The binder covered a mostly loop-and-strand surface of a bacterial intradiol ring-cleavage dioxygenase, where tyrosines, histidines and an arginine clustered near a short, polar helix. The starting design, an 83-residue minibinder, met it with its second and fourth helices and its C-terminal loop.

Target sequence: MSGSVVNALTLSGINRSDIRASVGSASATAPGLPVQLTITLVNSGAGCTPMAGYVIYLWHCTRDGLYSLYSSGVTAQNYLRGIQVTNASGQVTFTTIFPGCYSGRMPHIHVEVYPSLSSATSYANKIKTSQFALDRSICSTVYSTVTGYSASVSNLAAISFATDNVFSDNTSAQLAAQTIALTGDTTNGYTGTVTLGMTL

Starting binder: SLIDFLVKIRSSNVVYKVFKYLAKKLTAKELVKFFQEFIEKLEDDDDDDIESEQFLIVAYENFEHVLEKKFRNVKIEGFRIFF

Modelled complex:
């Protein structure tokens, strides 16, 4: 693991909905099963009203369980990272791939919220961080069926939501709320929806 | 030292329990300093295999989770390996 920190928020072109390709001087595209993810951001302290004009930063590992910028083999890439600004319905949509599973964690997608594009230039300005879970049986099916995910099979078999230190710390209701509602199949890919609540 | 023990044992569950315990006793700044020393010691082992990288990733994720639960919105320099 490199000890250098790269500020992905300031990368030219990082404000994009399709996060599968690297931006800037890097040029690779992350292979994997397509996923289109729509996130709805709501103010749970104000009757779950939509939060328009906020920045969502999304990132996750490759189908092999590697993080661009940091993992050996992909340090030169910055794919599977992106920001989008929520619309009037509090929504953003990302086009990405199904994440792999590395040892010690359930499959997941990282999310951070920033108040504005201008504030989304420094990690100090984040106002929410969370992770989305993916349904275990869907993950198992994808990993055993789709090309390039085979390393994730044994890693998934060795972990559960009860033993994952991030998700096991949450109530059943919290975990259900963090779990992406996925529709699709291993041929055509998935579409997913999830609601992220926060209080201001 | 506690850090030497954690680096030697390389158990994500043990490390997480220590982070949770220390979060009850330390300020955010002190806990971040502890984590930074742990990471520096772990990287000094100069082990680049996939299992060591995965352990490091999980340590960062578990630490971020502890901070979010205990010290929401705390600025943390050097924590952003996954950004």
């Amino acid at each position: 693991m490199s000890g250098s920190v790269v500020n992905a928020l300031t990368l030219s072109g990082i404000n994009r909905s399709d996060i599968r390709a690297s931006v800037g001087s890097a040029s690779a595209t992350a292979p994997g099963l397509p996923v289109q993810l729509t996130i709805t951001l709501v103010n749970s302290g104000a009757g779950c009203t939509p939060m328009a004009g906020y920045v969502i930063y999304l990132w996750h590992c490759t189908r092999d369980g590697l993080y661009s910028l940091y993992s050996s083999g992909v340090t030169a890439q910055n794919y599977l990272r992106g920001i989008q600004v929520t619309n009037a319905s509090g929504q953003v949509t990302f086009t990405t791939i199904f994440p792999g599973c590395y040892s010690g964690r359930m499959p997941h997608i990282h999310v951070e919220v920033y108040p504005s594009l201008s504030s989304a230039t420094s990690y100090a300005n984040k106002i929410k961080t969370s992770q989305f879970a993916l349904d275990r049986s869907i993950c198992s099916t994808v990993y055993s069926t789709v090309t390039g995910y085979s390393a994730s099979v044994s890693n998934l078999a060795a972990i559960s939501f009860a033993t994952d230190n991030v998700f096991s710390d949450n109530t059943s209701a919290q975990l259900a709320a963090q779990t992406i509602a996925l529709t699709g199949d291993t041929t055509n890919g998935y579409t997913g929806t999830v609601t992220l609540g926060m209080t201001l | 030292s506690l850090i030497d023990f954690l680096v030697k044992i390389r158990s994500s569950n043990v490390v997480y329990k220590v982070f949770k315990y220390l979060a009850k006793k330390l300020t955010a700044k002190e806990l971040v300093k502890f984590f930074q020393e742990f990471i520096e010691k772990l990287e000094d082992d100069d082990d680049d295999d996939i299992e060591s990288e995965q352990f490091l990733i999980v340590a960062y994720e578990n630490f971020e989770h502890v901070l979010e639960k205990k010290f929401r919105n705390v600025k943390i320099e050097g924590f952003r390996i996954f950004f």

All structures and binding outcomes here were predicted in silico, not measured. Each design was made from the incumbent, the best binder up to that point, and compared with it.

## Design 1: Val14 to Ile, Glu64 to Gln

Binder Val14, in helix 2, had no stable target contact. Glu64, in helix 4, formed a salt bridge with target Lys126 and a hydrogen bond to Thr129, but sat near the like-charged Glu112. The variant was expected to bind more weakly than the incumbent. Ile14 stayed off the interface, and Gln64 kept only the Thr129 bond. Losing the salt bridge may have outweighed any relief from repulsion, although neither substitution was isolated.

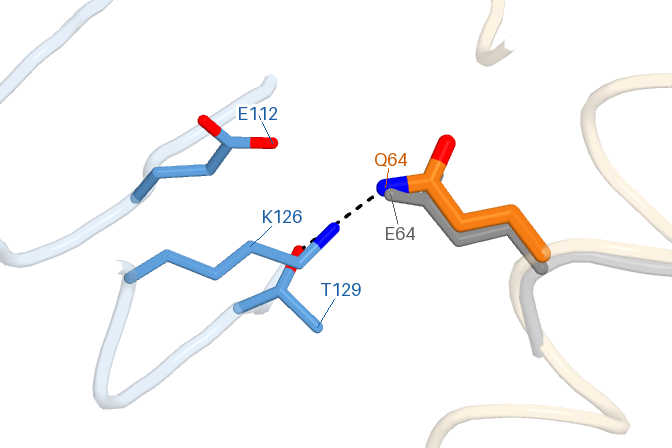
Glu64 to Gln near target Glu112, Lys126 and Thr129, with the old side chain gray, the new one orange and target residues blue. Only one of the repeated predictions is pictured each time, with dashes for its possible hydrogen bonds; the description keeps to bonds found in a majority of the models.

## Design 2: Leu56 to Phe, Glu61 to Met

In helix 4, Leu56 rested against target Met1. Binder Glu61 hydrogen-bonded to target Tyr67, Tyr102, His108 and His110 and paired with Arg105. Against the incumbent, predicted binding was far weaker. No reliable pose emerged, plausibly because methionine could not replace the carboxylate's polar network, though Phe56 may have contributed.

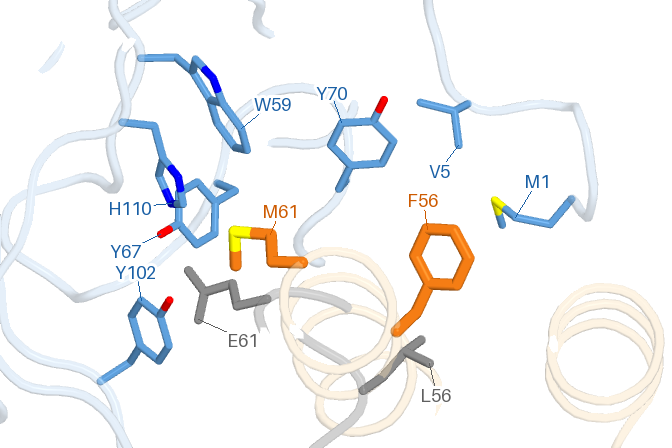
Glu61 to Met and Leu56 to Phe near target Met1, Tyr67, Tyr102 and His110.

## Design 3: Phe83 to Ile

The binder's terminal Phe83 lay against target Asn7, Leu9, Tyr57 and Tyr123, while its backbone hydrogen-bonded to Tyr70 and Arg81. In this binder, the substitution left predicted binding about the same and was not kept. Ile83 touched Tyr70 and made backbone bonds to target Trp59 and Arg81, suggesting that the terminus could resettle without its ring.

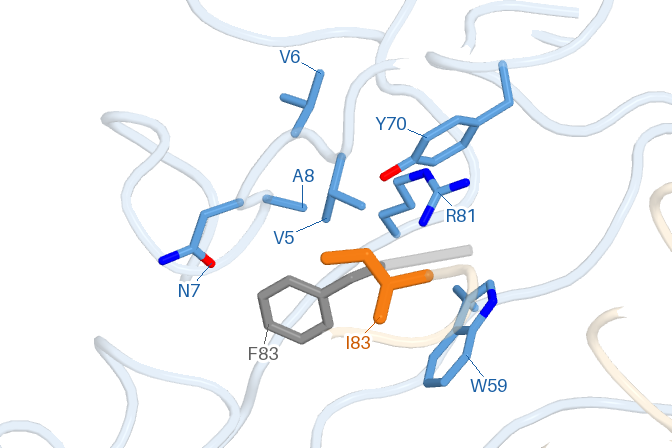
Phe83 to Ile near target Trp59, Tyr70 and Arg81.

## Design 4: Asn73 to His

Asn73, in the binder's loop, had no lasting target contact. The predicted call was no real change, so the incumbent stayed. Histidine found no partner either, which probably explained the tie.

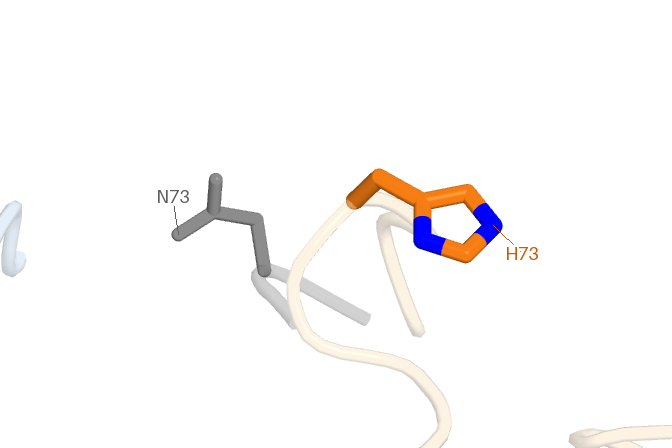
Asn73 to His, with the old binder overlaid on the new pose and no target residue close enough to draw.

## Design 5: Glu61 to Leu, Phe83 to Asp

Binder Glu61 engaged the target's tyrosine and histidine cluster, and Phe83 lay against target residues including Tyr57 and Tyr123. The variant was expected to bind far more weakly than the incumbent. It could not be placed with confidence. Removing the Glu61 carboxylate was again a likely cause, but adding charge at the terminus could also have hurt.

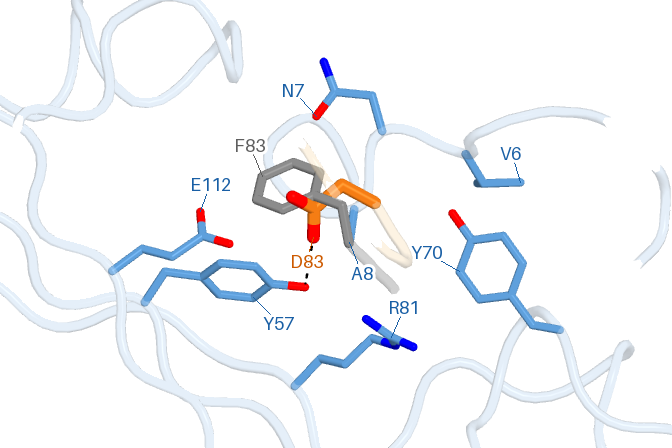
Phe83 to Asp near target Tyr57, Tyr70, Arg81 and Glu112.

## Design 6: Ile81 to Phe, Phe83 to Ile

Loop residue Ile81 had no consistent target partner, while Phe83 sat against target Asn7, Leu9, Tyr57 and Tyr123. Variant and incumbent came out about level in predicted binding, and neither substitution was kept. Phe81 remained unengaged, while Ile83 touched target Tyr67 and made a backbone bond to Trp59. The tail again seemed adaptable.

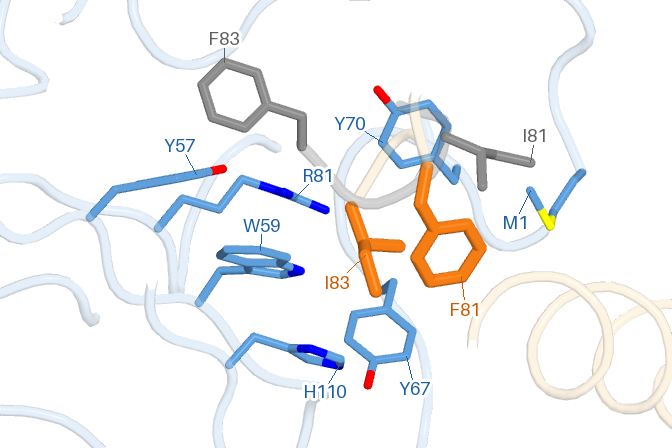
Phe83 to Ile and Ile81 to Phe near target Trp59, Tyr67 and Arg81.

## Design 7: Lys69 to Thr, Arg72 to Asn

Lys69, in helix 4, only grazed target Asp169, Asn170 and Gln174, and binder Arg72 had no stable contact. The pair made little difference to modelled binding and was dropped. Neither new residue engaged the target, so presumably little was lost or gained.

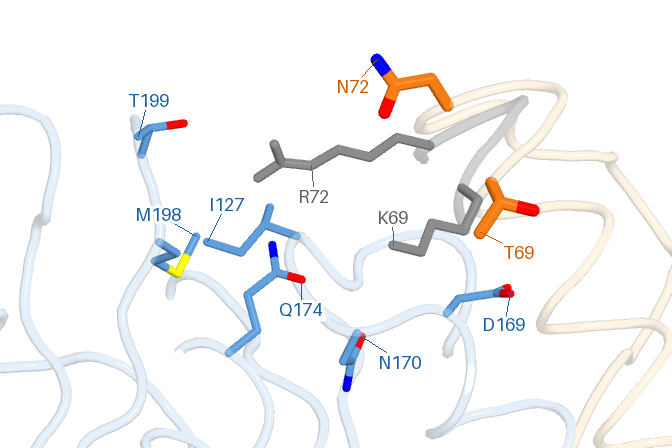
Lys69 to Thr and Arg72 to Asn near target Ile127, Asp169 and Thr199.

## Design 8: His65 to Tyr

His65, in helix 4, nestled against target Val166 and Asp169, hydrogen-bonding to Asp169 and the Val166 backbone. The prediction was a large loss of binding. Tyr65 kept those contacts except the backbone bond. Elsewhere, binder Phe83 left target Asn7 and Tyr123, while binder Gln54 and Lys69 gained polar contacts. The longer phenol may have fitted poorly where imidazole had reached both partners.

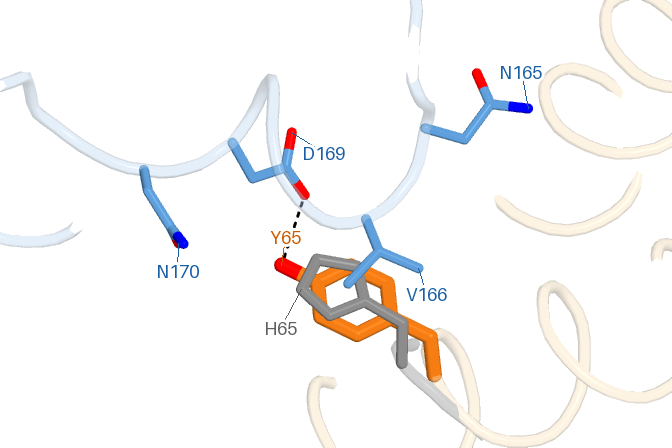
His65 to Tyr near target Val166 and Asp169.

## Design 9: Arg80 to His

Loop residue Arg80 formed a salt bridge with target Glu112, leaned on Tyr123 and sat near the positive Lys126. Binding was expected to be on par with the incumbent, which stayed. His80 had no steady contact, and binder Phe83 lost target Asn7. Reduced repulsion may have offset the lost attraction.

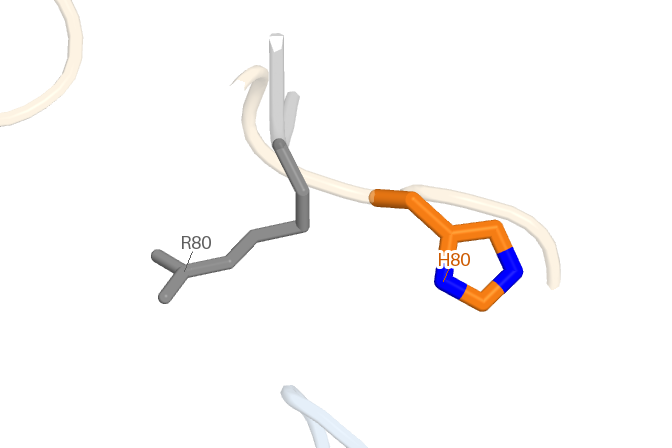
Arg80 to His, with the old binder overlaid on the new pose and no target residue within drawing range.

## Design 10: Asn13 to Arg, Lys75 to Gly

Asn13, in helix 2, hydrogen-bonded to target Asn165, and loop residue Lys75 touched target Ala124. Relative to the incumbent, computed binding was much weaker. Arg13 lost the bond, Gly75 only brushed Ala124, and binder Arg80 lost its contacts. Arginine may have been too long, or glycine may have loosened the loop.

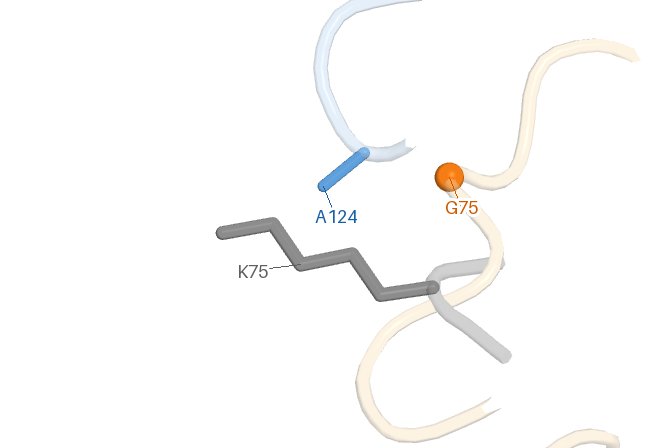
Lys75 to Gly beside target Ala124.

## Design 11: His65 to Trp

Binder His65 bridged target Asp169 and the Val166 backbone. Here, tryptophan reduced predicted binding. Trp65 held on to Val166 but lost Asp169, whose backbone bonded to binder Lys69, and Phe83 again left target Asn7 and Tyr123. Each larger ring had preserved only part of histidine's bonding, suggesting a need for its particular geometry.

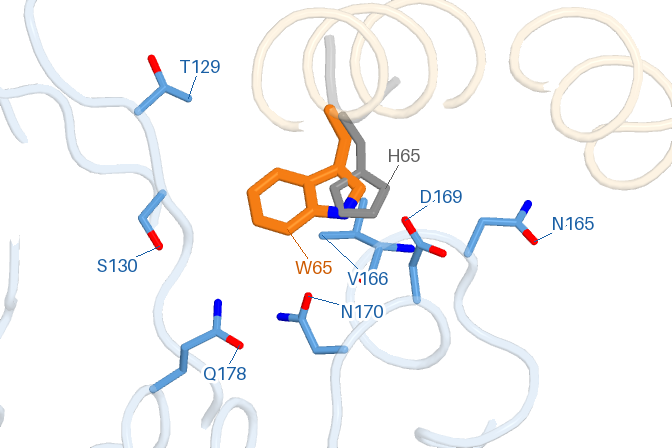
His65 to Trp near target Thr129, Val166 and Asp169.

## Design 12: Lys69 to Tyr, Phe83 to Val

Binder Lys69 skimmed the target around Asp169, while Phe83 contacted target Asn7, Leu9, Tyr57 and Tyr123. The predicted call was sharply reduced binding. Tyr69 found no stable partner. Val83 still touched Tyr123 and made backbone bonds to target Tyr57, Tyr70 and Arg81. These contacts did not readily explain so large a drop.

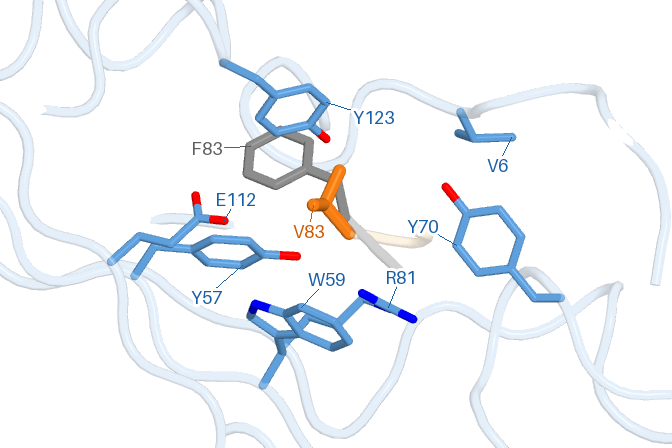
Phe83 to Val near target Tyr57, Tyr70, Arg81 and Tyr123.

## Design 13: Tyr16 to Phe

Tyr16, in helix 2, lay against target Asn165 and hydrogen-bonded to its backbone and to Asp169. The variant was expected to bind more strongly, and it became the incumbent. Phe16 rested on both residues, and binder Lys69 gained a salt bridge to Asp169 and a bond to its backbone. Binder His65 lost its bond to the target Val166 backbone, so that bond was evidently dispensable here, and binder Arg80 lost its salt bridge. Removing the hydroxyl may have freed Asp169 to pair with lysine while preserving the ring's packing.

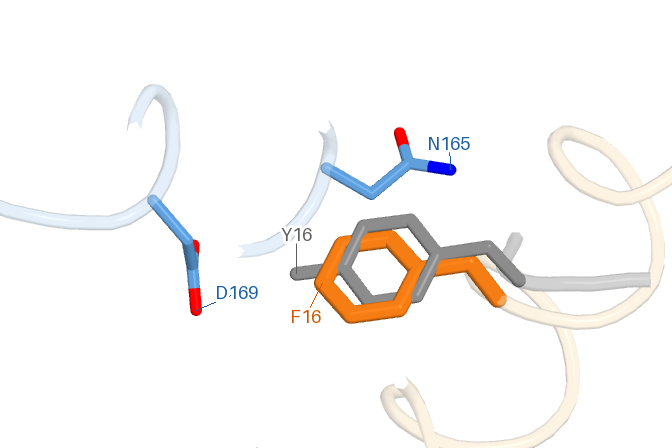
Tyr16 to Phe beside target Asn165 and Asp169.

## Design 14: Phe16 to Tyr, His65 to Ile

Binder Phe16 covered target Asn165 and Asp169, while His65 touched target Val166 and bonded to Asp169. Against the new incumbent, predicted binding was far weaker. Tyr16 recovered its earlier bonds, Ile65 touched only Val166, and binder Lys69 lost its bond to the Asp169 backbone. Undoing the previous gain probably compounded the loss of histidine's polar contact.

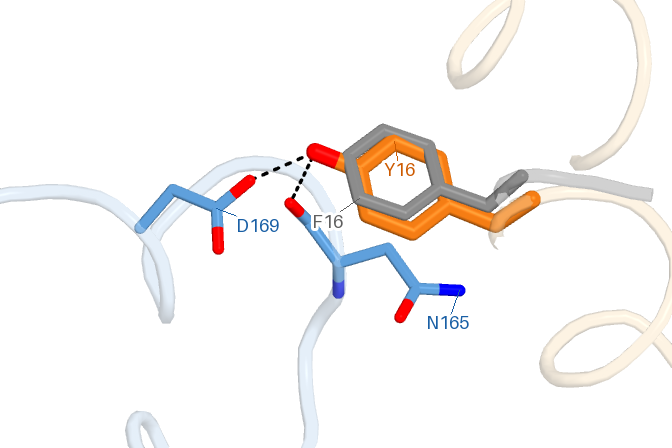
Phe16 to Tyr beside target Asn165 and Asp169.

## Design 15: Asn73 to Gly, Phe83 to Ile

Binder Asn73 still lacked a partner, and Phe83 now lay against target Trp59, Tyr67 and Tyr70. Together, the substitutions boosted predicted binding, and both were carried forward. Gly73 made no stable contact, and Ile83 showed only a backbone bond to target Arg81, so the contacts did not explain the gain. Glycine may have eased the loop's conformation, but neither substitution was tested alone alongside Phe16.

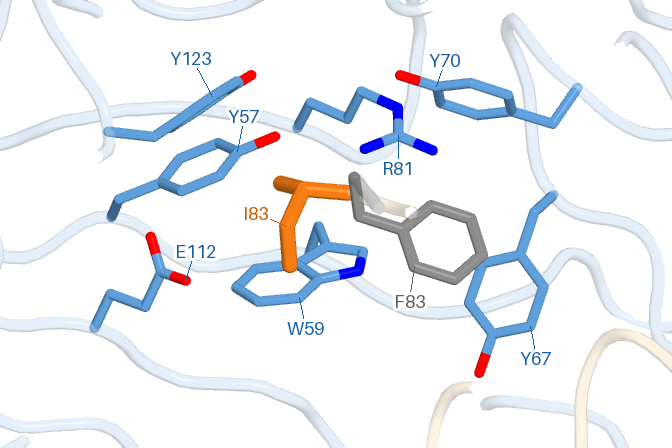
Phe83 to Ile near target Trp59, Tyr67, Tyr70 and Arg81.

## Design 16: Asn62 to Phe, Lys75 to Phe

Asn62, in helix 4, lightly touched target Asn165 and Val166, and binder Lys75 hydrogen-bonded to target Asn125. The prediction was a steep fall in binding. Neither phenylalanine engaged the target, and the pose shifted. Binder Glu61 lost its packing against target Tyr102 and Arg105, and Glu68 its bond to target Thr129. Bulk at either position may have displaced the helix.

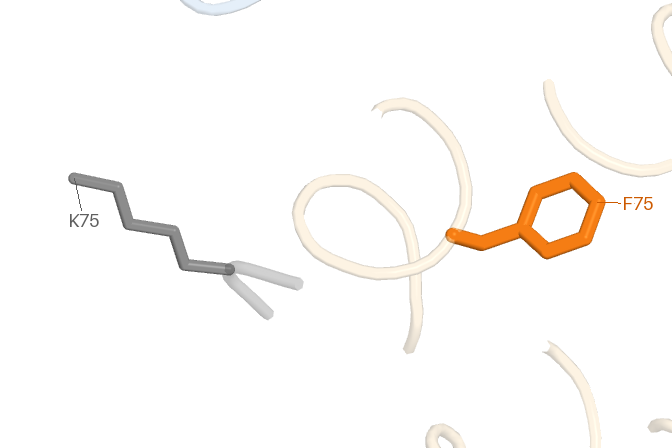
Lys75 to Phe, with the old binder overlaid on the new pose and no target residue near enough to show.

## Design 17: Glu68 to Ser

Glu68, in helix 4, lay along target Thr129 and hydrogen-bonded to its backbone. The variant was expected to bind more weakly than the incumbent. Ser68 scarcely reached Thr129, and binder Arg72 lost a bond to the target Ile127 backbone. Serine was probably too short, and new packing by binder Val58 and Phe82 did not appear to compensate.

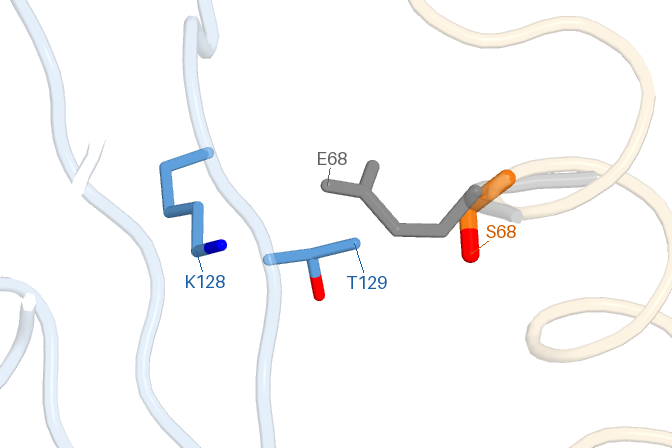
Glu68 to Ser near target Lys128 and Thr129.

## What the predictions favored

The best design overall was design 15, carrying Tyr16 to Phe, Asn73 to Gly and Phe83 to Ile. It had a confidently modelled interface and was predicted to bind better than the start.

Final binder: SLIDFLVKIRSSNVVFKVFKYLAKKLTAKELVKFFQEFIEKLEDDDDDDIESEQFLIVAYENFEHVLEKKFRGVKIEGFRIFI

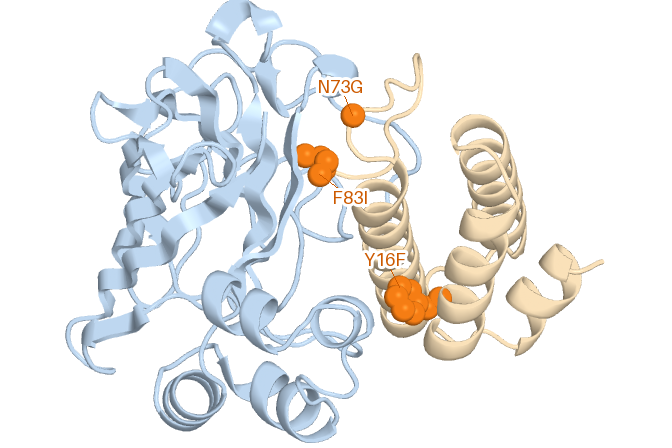
The final complex, with the target pale blue, the binder pale orange and side chains that differ from the start as orange spheres.

The predictions favored a polar helix 4: Glu61 reaching into the target's tyrosine, histidine and arginine cluster, compact His65 against target Val166 and Asp169, and Glu68 long enough to reach target Thr129. Binder Leu56, Ile57 and Val58 supplied nonpolar packing nearby. Around target Asn165 and Asp169, the preferred binder offered a ring without a hydroxyl at 16, a hydrogen-bonding Asn13, and positive charges from Lys20 and Lys69. The tail was more forgiving, tolerating changes at 73, 80, 81 and 83 and doing best with Gly73 and Ile83 together.

The clearest things to avoid were larger rings at 65 and shortening Glu68 to serine. Hydrophobic replacements for Glu61 also fared badly, though always alongside another substitution. The same caveat applied to Gln64 with Ile14, Arg13 with Gly75, Tyr69 with Val83, and Phe62 with Phe75, which the predictions disfavored as pairs.